User: The target is the ImmA/IrrE family metallo-endopeptidase from Listeria monocytogenes: MEMSEYIQQQIKKLVNIHETRNPFIIAKEKRILVLKEDLGEVYGYYNRVNRIKMIHLNNRFPEERQLFTCAHELCHALIHHDENTPQLSKQTIVSEWKVEKEANYFATQLLIDESHLEHYIDTIDKIISFYGLPEEMKKYL

The starting nanobody, numbered sequentially, is: EVQLVESGGGLVQAGESLRLSCAASGSIKYYNLIGWYRQPPGKQREGVAAIFIESLTTYAESVKGRFAISKANAKNTVYLQMNSLRPEDTAVYYCKVKYKRGSYWGQGTQVTVSS

All structures and binding effects here are predicted, not measured.

What does the binder substitution L56R do?

Model: L56, in CDR2, rests against the target's E64, Y131 and G132. Arginine is predicted to bind worse, with no reliable placement of the nanobody. A long, charged side chain probably suits this patch poorly, despite the nearby E64.

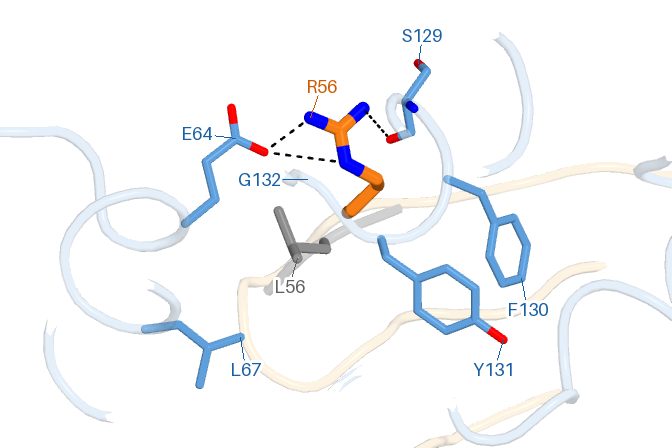
L56R near target E64, Y131 and G132, with the old side chain gray, the new one orange and target residues blue. Each close-up shows one of several predicted models, with close polar atoms joined by dashes; the text counts only contacts that most of the models share.

User: What about T58V together with R101H?

Model: T58 in CDR2 touches target F130, while R101 in CDR3 hydrogen-bonds to target N16. The pair is computed to be unfavorable. V58 still meets F130, but H101 trades N16 for target V15. The lost hydrogen bond may matter, though neither substitution is tested alone.

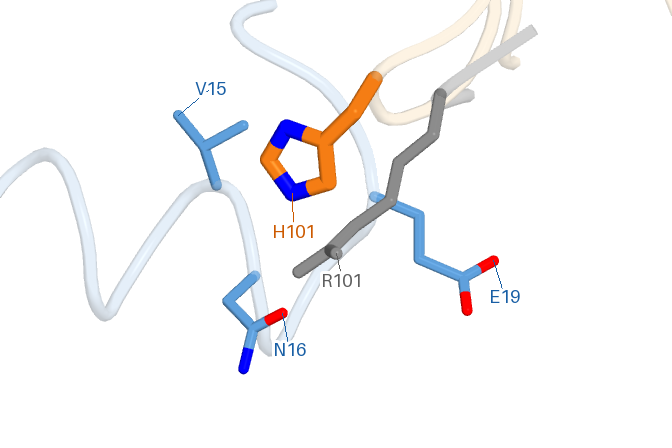
R101H beside target V15, N16 and E19.

User: How does E54D fare?

Model: E54, in CDR2, has no consistent partner on the target. Shortening it brings a large predicted loss, and the binding arrangement becomes uncertain. The contacts do not explain why.

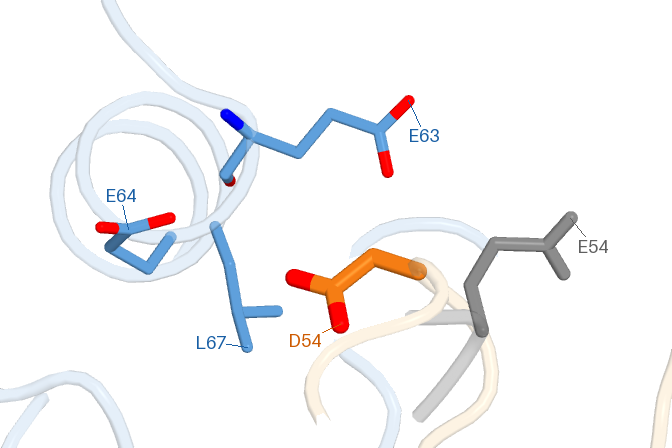
E54D overlaid on the starting pose, near target E63, E64 and L67.

User: And A50T with F52W?

Model: Both lie in CDR2, where A50 touches target H119 and F52 meets L67, L111 and Y131. The predicted effect is strongly positive, so this variant replaces the start as the current lead. T50 stays against H119. W52 contacts L111, I112, D113 and Y131 and hydrogen-bonds to the backbone of L111. Tryptophan's broader ring and NH donor plausibly help, but this round cannot separate the two substitutions.

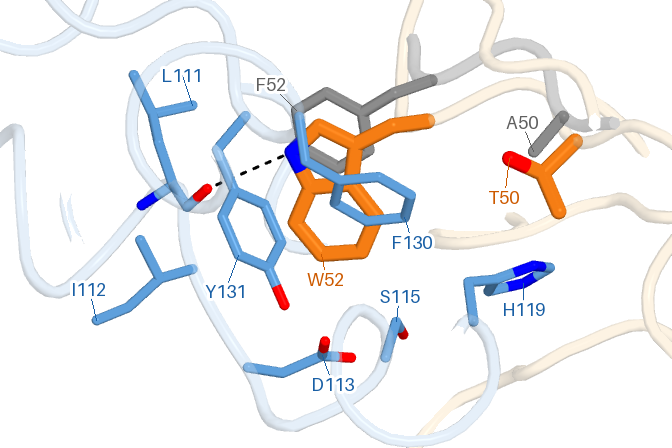
F52W and A50T among target L111, I112, D113, H119 and Y131.

User: What happens on adding I53N and R101H?

Model: I53 in CDR2 lies against target R21 and N22, and R101 hydrogen-bonds to target N16. This variant is predicted to bind far worse, and no dependable complex emerges. Losing isoleucine's nonpolar packing is one possible cause, but R101H may contribute.

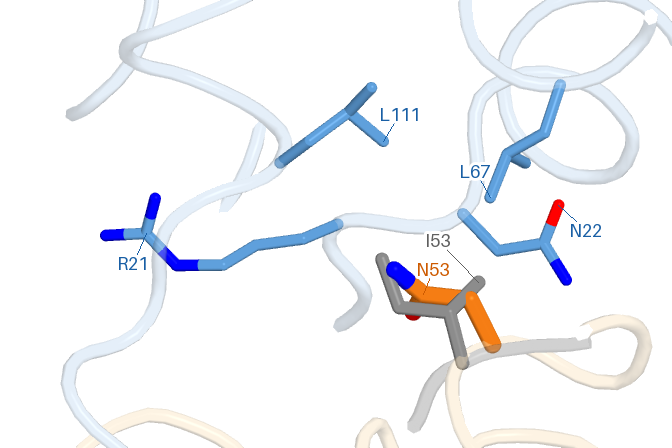
I53N near target R21, N22, L67 and L111.

User: What does L56I do?

Model: In the current lead, L56 touches target Y131. Isoleucine gives a predicted gain and is carried forward. It contacts target E64, L67 and G132, suggesting that branching nearer the backbone fits this surface better at the same size.

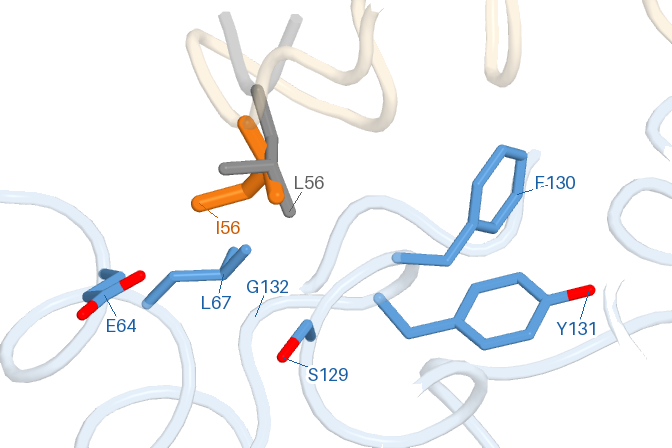
L56I beside target E64, L67, Y131 and G132.

User: How about I53W?

Model: I53 now nestles against target R21, N22 and L67. Tryptophan is computed to be strongly unfavorable, leaving the nanobody's position unresolved. The ring may be too bulky for this spot.

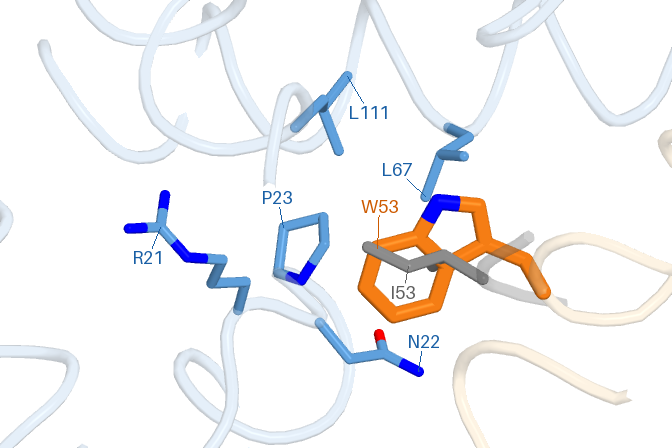
I53W near target R21, N22, P23 and L67.

User: And I56Y?

Model: I56 sits against target E64, L67 and G132. The predicted effect is strongly negative. Y56 reaches Y131 and hydrogen-bonds to the backbone of target S129, but leaves L67, while the binder's framework residue Y37 loses its hydrogen bond to target E118. Accommodating the ring may disturb the wider interface.

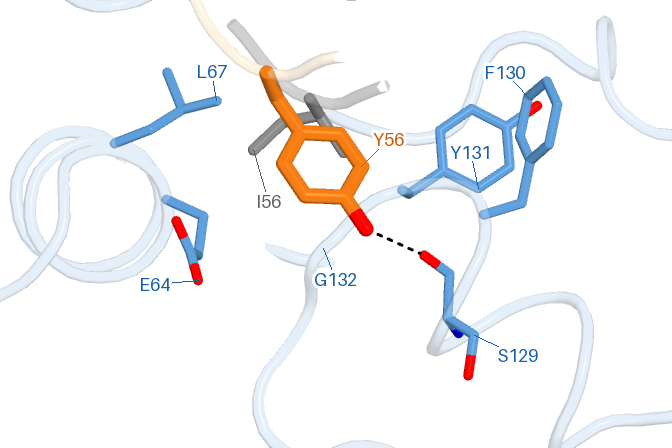
I56Y among target E64, L67, S129 and Y131.

User: What comes of L33A?

Model: L33, in CDR1, leans on target S115. Trimming it produces a large predicted loss. Alanine only grazes S115, and the backbone of binder Y30 loses its hydrogen bond to target T20. New contacts elsewhere do not compensate, so leucine's bulk may help position the loop.

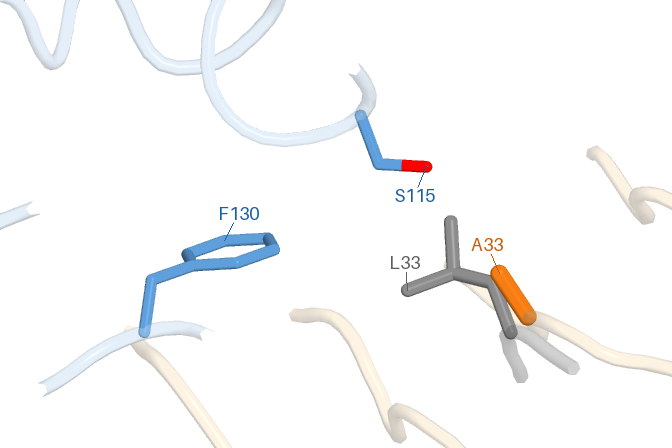
L33A beside target S115 and F130.

User: What about W52R?

Model: W52 covers target L111, I112, D113 and Y131 and bonds to the L111 backbone. Arginine is predicted to bind much worse, with no trustworthy pose. Although it could in principle pair with D113, it probably cannot replace the ring's broad packing.

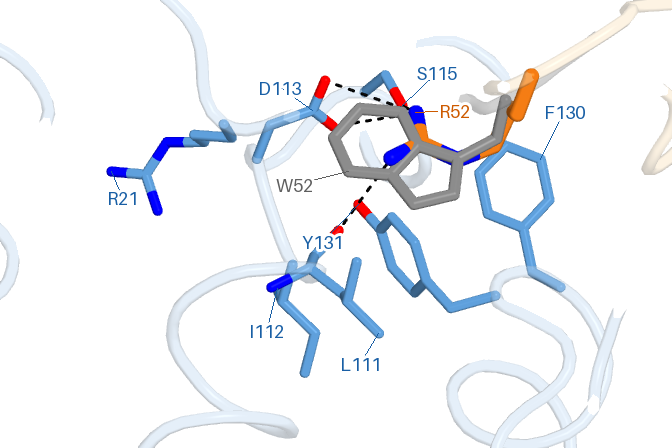
W52R among target L111, I112, D113 and Y131.

User: How does I53P turn out?

Model: I53 still contacts target R21, N22 and L67. Proline is computed to be highly unfavorable, and its contacts cannot be reliably assigned. It may distort the loop or remove packing. Together with the other replacements here, this suggests a need for isoleucine's size and shape.

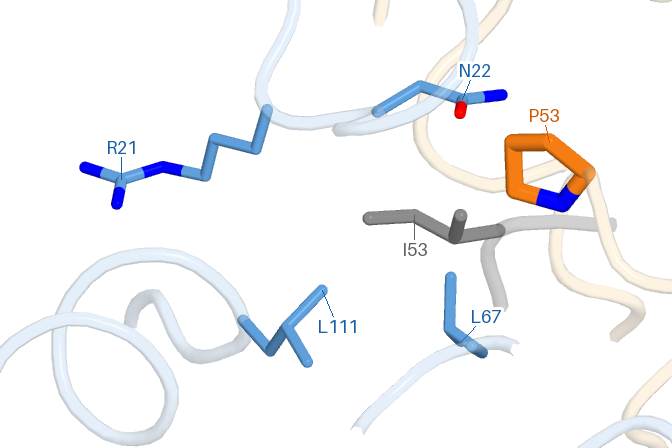
I53P overlaid on the earlier pose, near target R21, N22 and L67.

User: And S55E?

Model: S55, in CDR2, hydrogen-bonds to target E63. A large predicted loss follows, with no well-defined complex. Glutamate likely replaces that bond with repulsion between two acids.

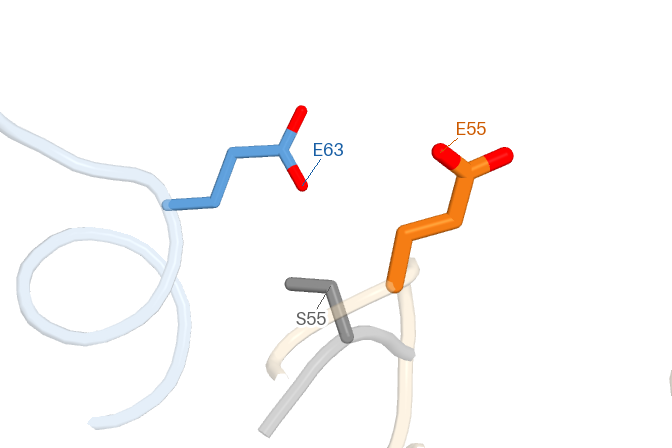
S55E beside target E63.

User: What do Y30R and K100E do together?

Model: Y30 in CDR1 touches target I25 and bonds through its backbone to T20, while K100 in CDR3 forms a salt bridge with target E19. The pair is computed to be favorable, and both join the current lead. R30 keeps tyrosine's contacts, adding a salt bridge to target E29 and a hydrogen bond to the H18 backbone. E100 touches target V15 and E19 and forms a salt bridge with R21. Better charge matching is a plausible reason, though neither substitution can be credited alone.

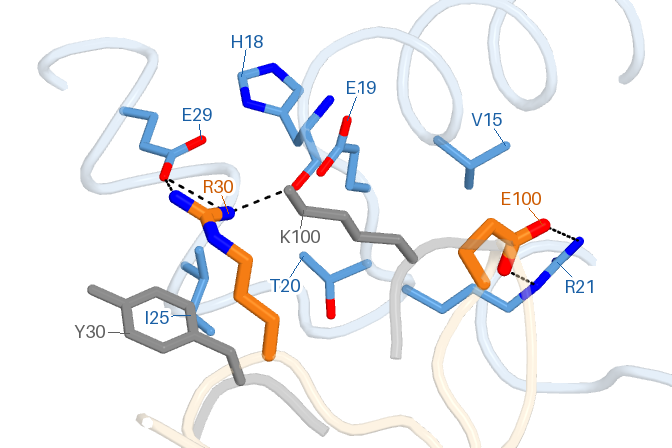
Y30R and K100E among target H18, E19, R21, I25 and E29.

User: What is the effect of T58D?

Model: T58 rests on target F130. The predicted effect is negative. D58 keeps that contact, but binder E54 loses target F24, and binder K98 loses its salt bridge to target E114. A charge probably sits poorly against the aromatic ring.

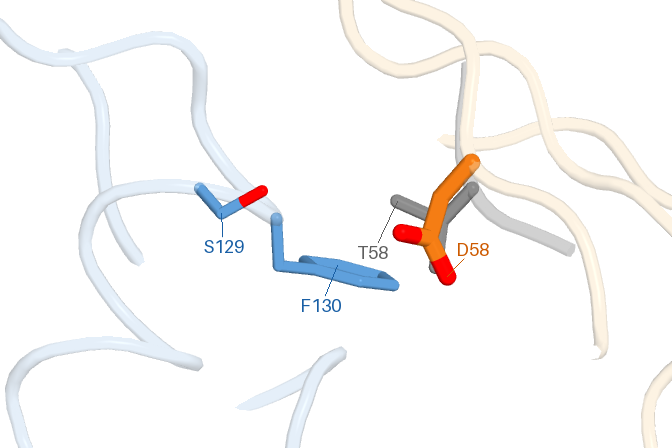
T58D beside target S129 and F130.

User: And W52F?

Model: W52 spans target L111, I112, D113 and Y131. Restoring phenylalanine is predicted to bind worse. It retains L111 and Y131 but gives up I112, D113 and the backbone hydrogen bond. Because T50 remains, this round isolates a benefit of tryptophan, probably from its extra reach and NH group.

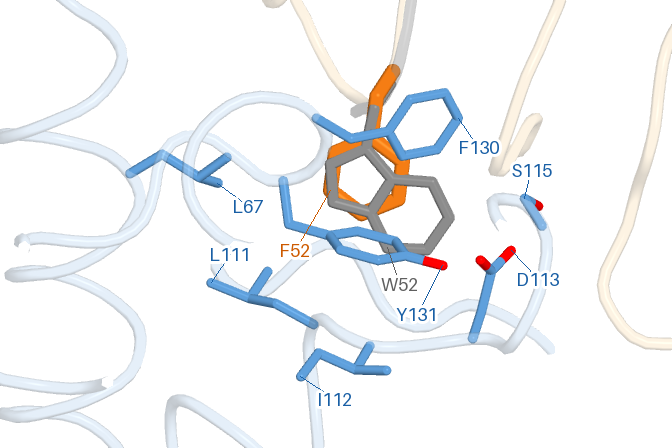
W52F among target L111, I112, D113 and Y131.

User: Which design comes out best overall?

Model: The one carrying Y30R, A50T, F52W, L56I and K100E, which has a confidently modelled interface and is predicted to bind far better than the start: EVQLVESGGGLVQAGESLRLSCAASGSIKRYNLIGWYRQPPGKQREGVATIWIESITTYAESVKGRFAISKANAKNTVYLQMNSLRPEDTAVYYCKVKYERGSYWGQGTQVTVSS

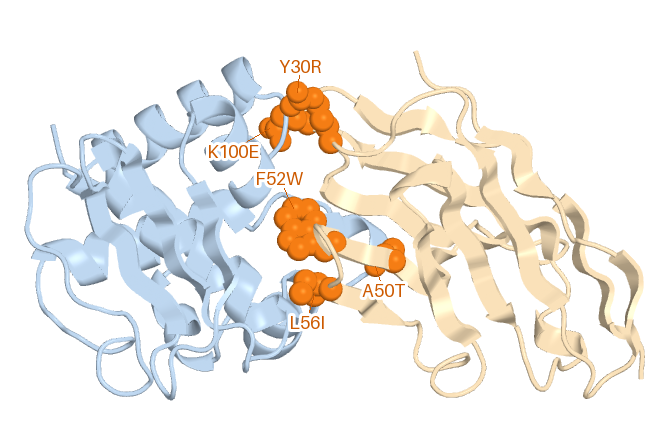
The whole final complex, with the target pale blue, the binder pale orange and the changed side chains as orange spheres.

User: What does this target want from a binder?

Model: The predictions favor a closely fitted CDR2: tryptophan at 52 against target L111 to D113 and Y131, isoleucines at 53 and 56 around target L67, serine at 55 for target E63, and threonine at 58 on target F130. They also favor keeping the binder's L33 and E54 over shorter side chains.

Around this core, the modelled charges are largely complementary. Binder R30 pairs with target E29 and binder E100 with target R21, a combination tested only jointly. Binder K96 and K98, never varied, engage the target's acidic patch of D113, E114 and E118.

The predictions argue against arginine at 52 or 56, large rings at 53 or 56, proline at 53, and acids at 55 or 58.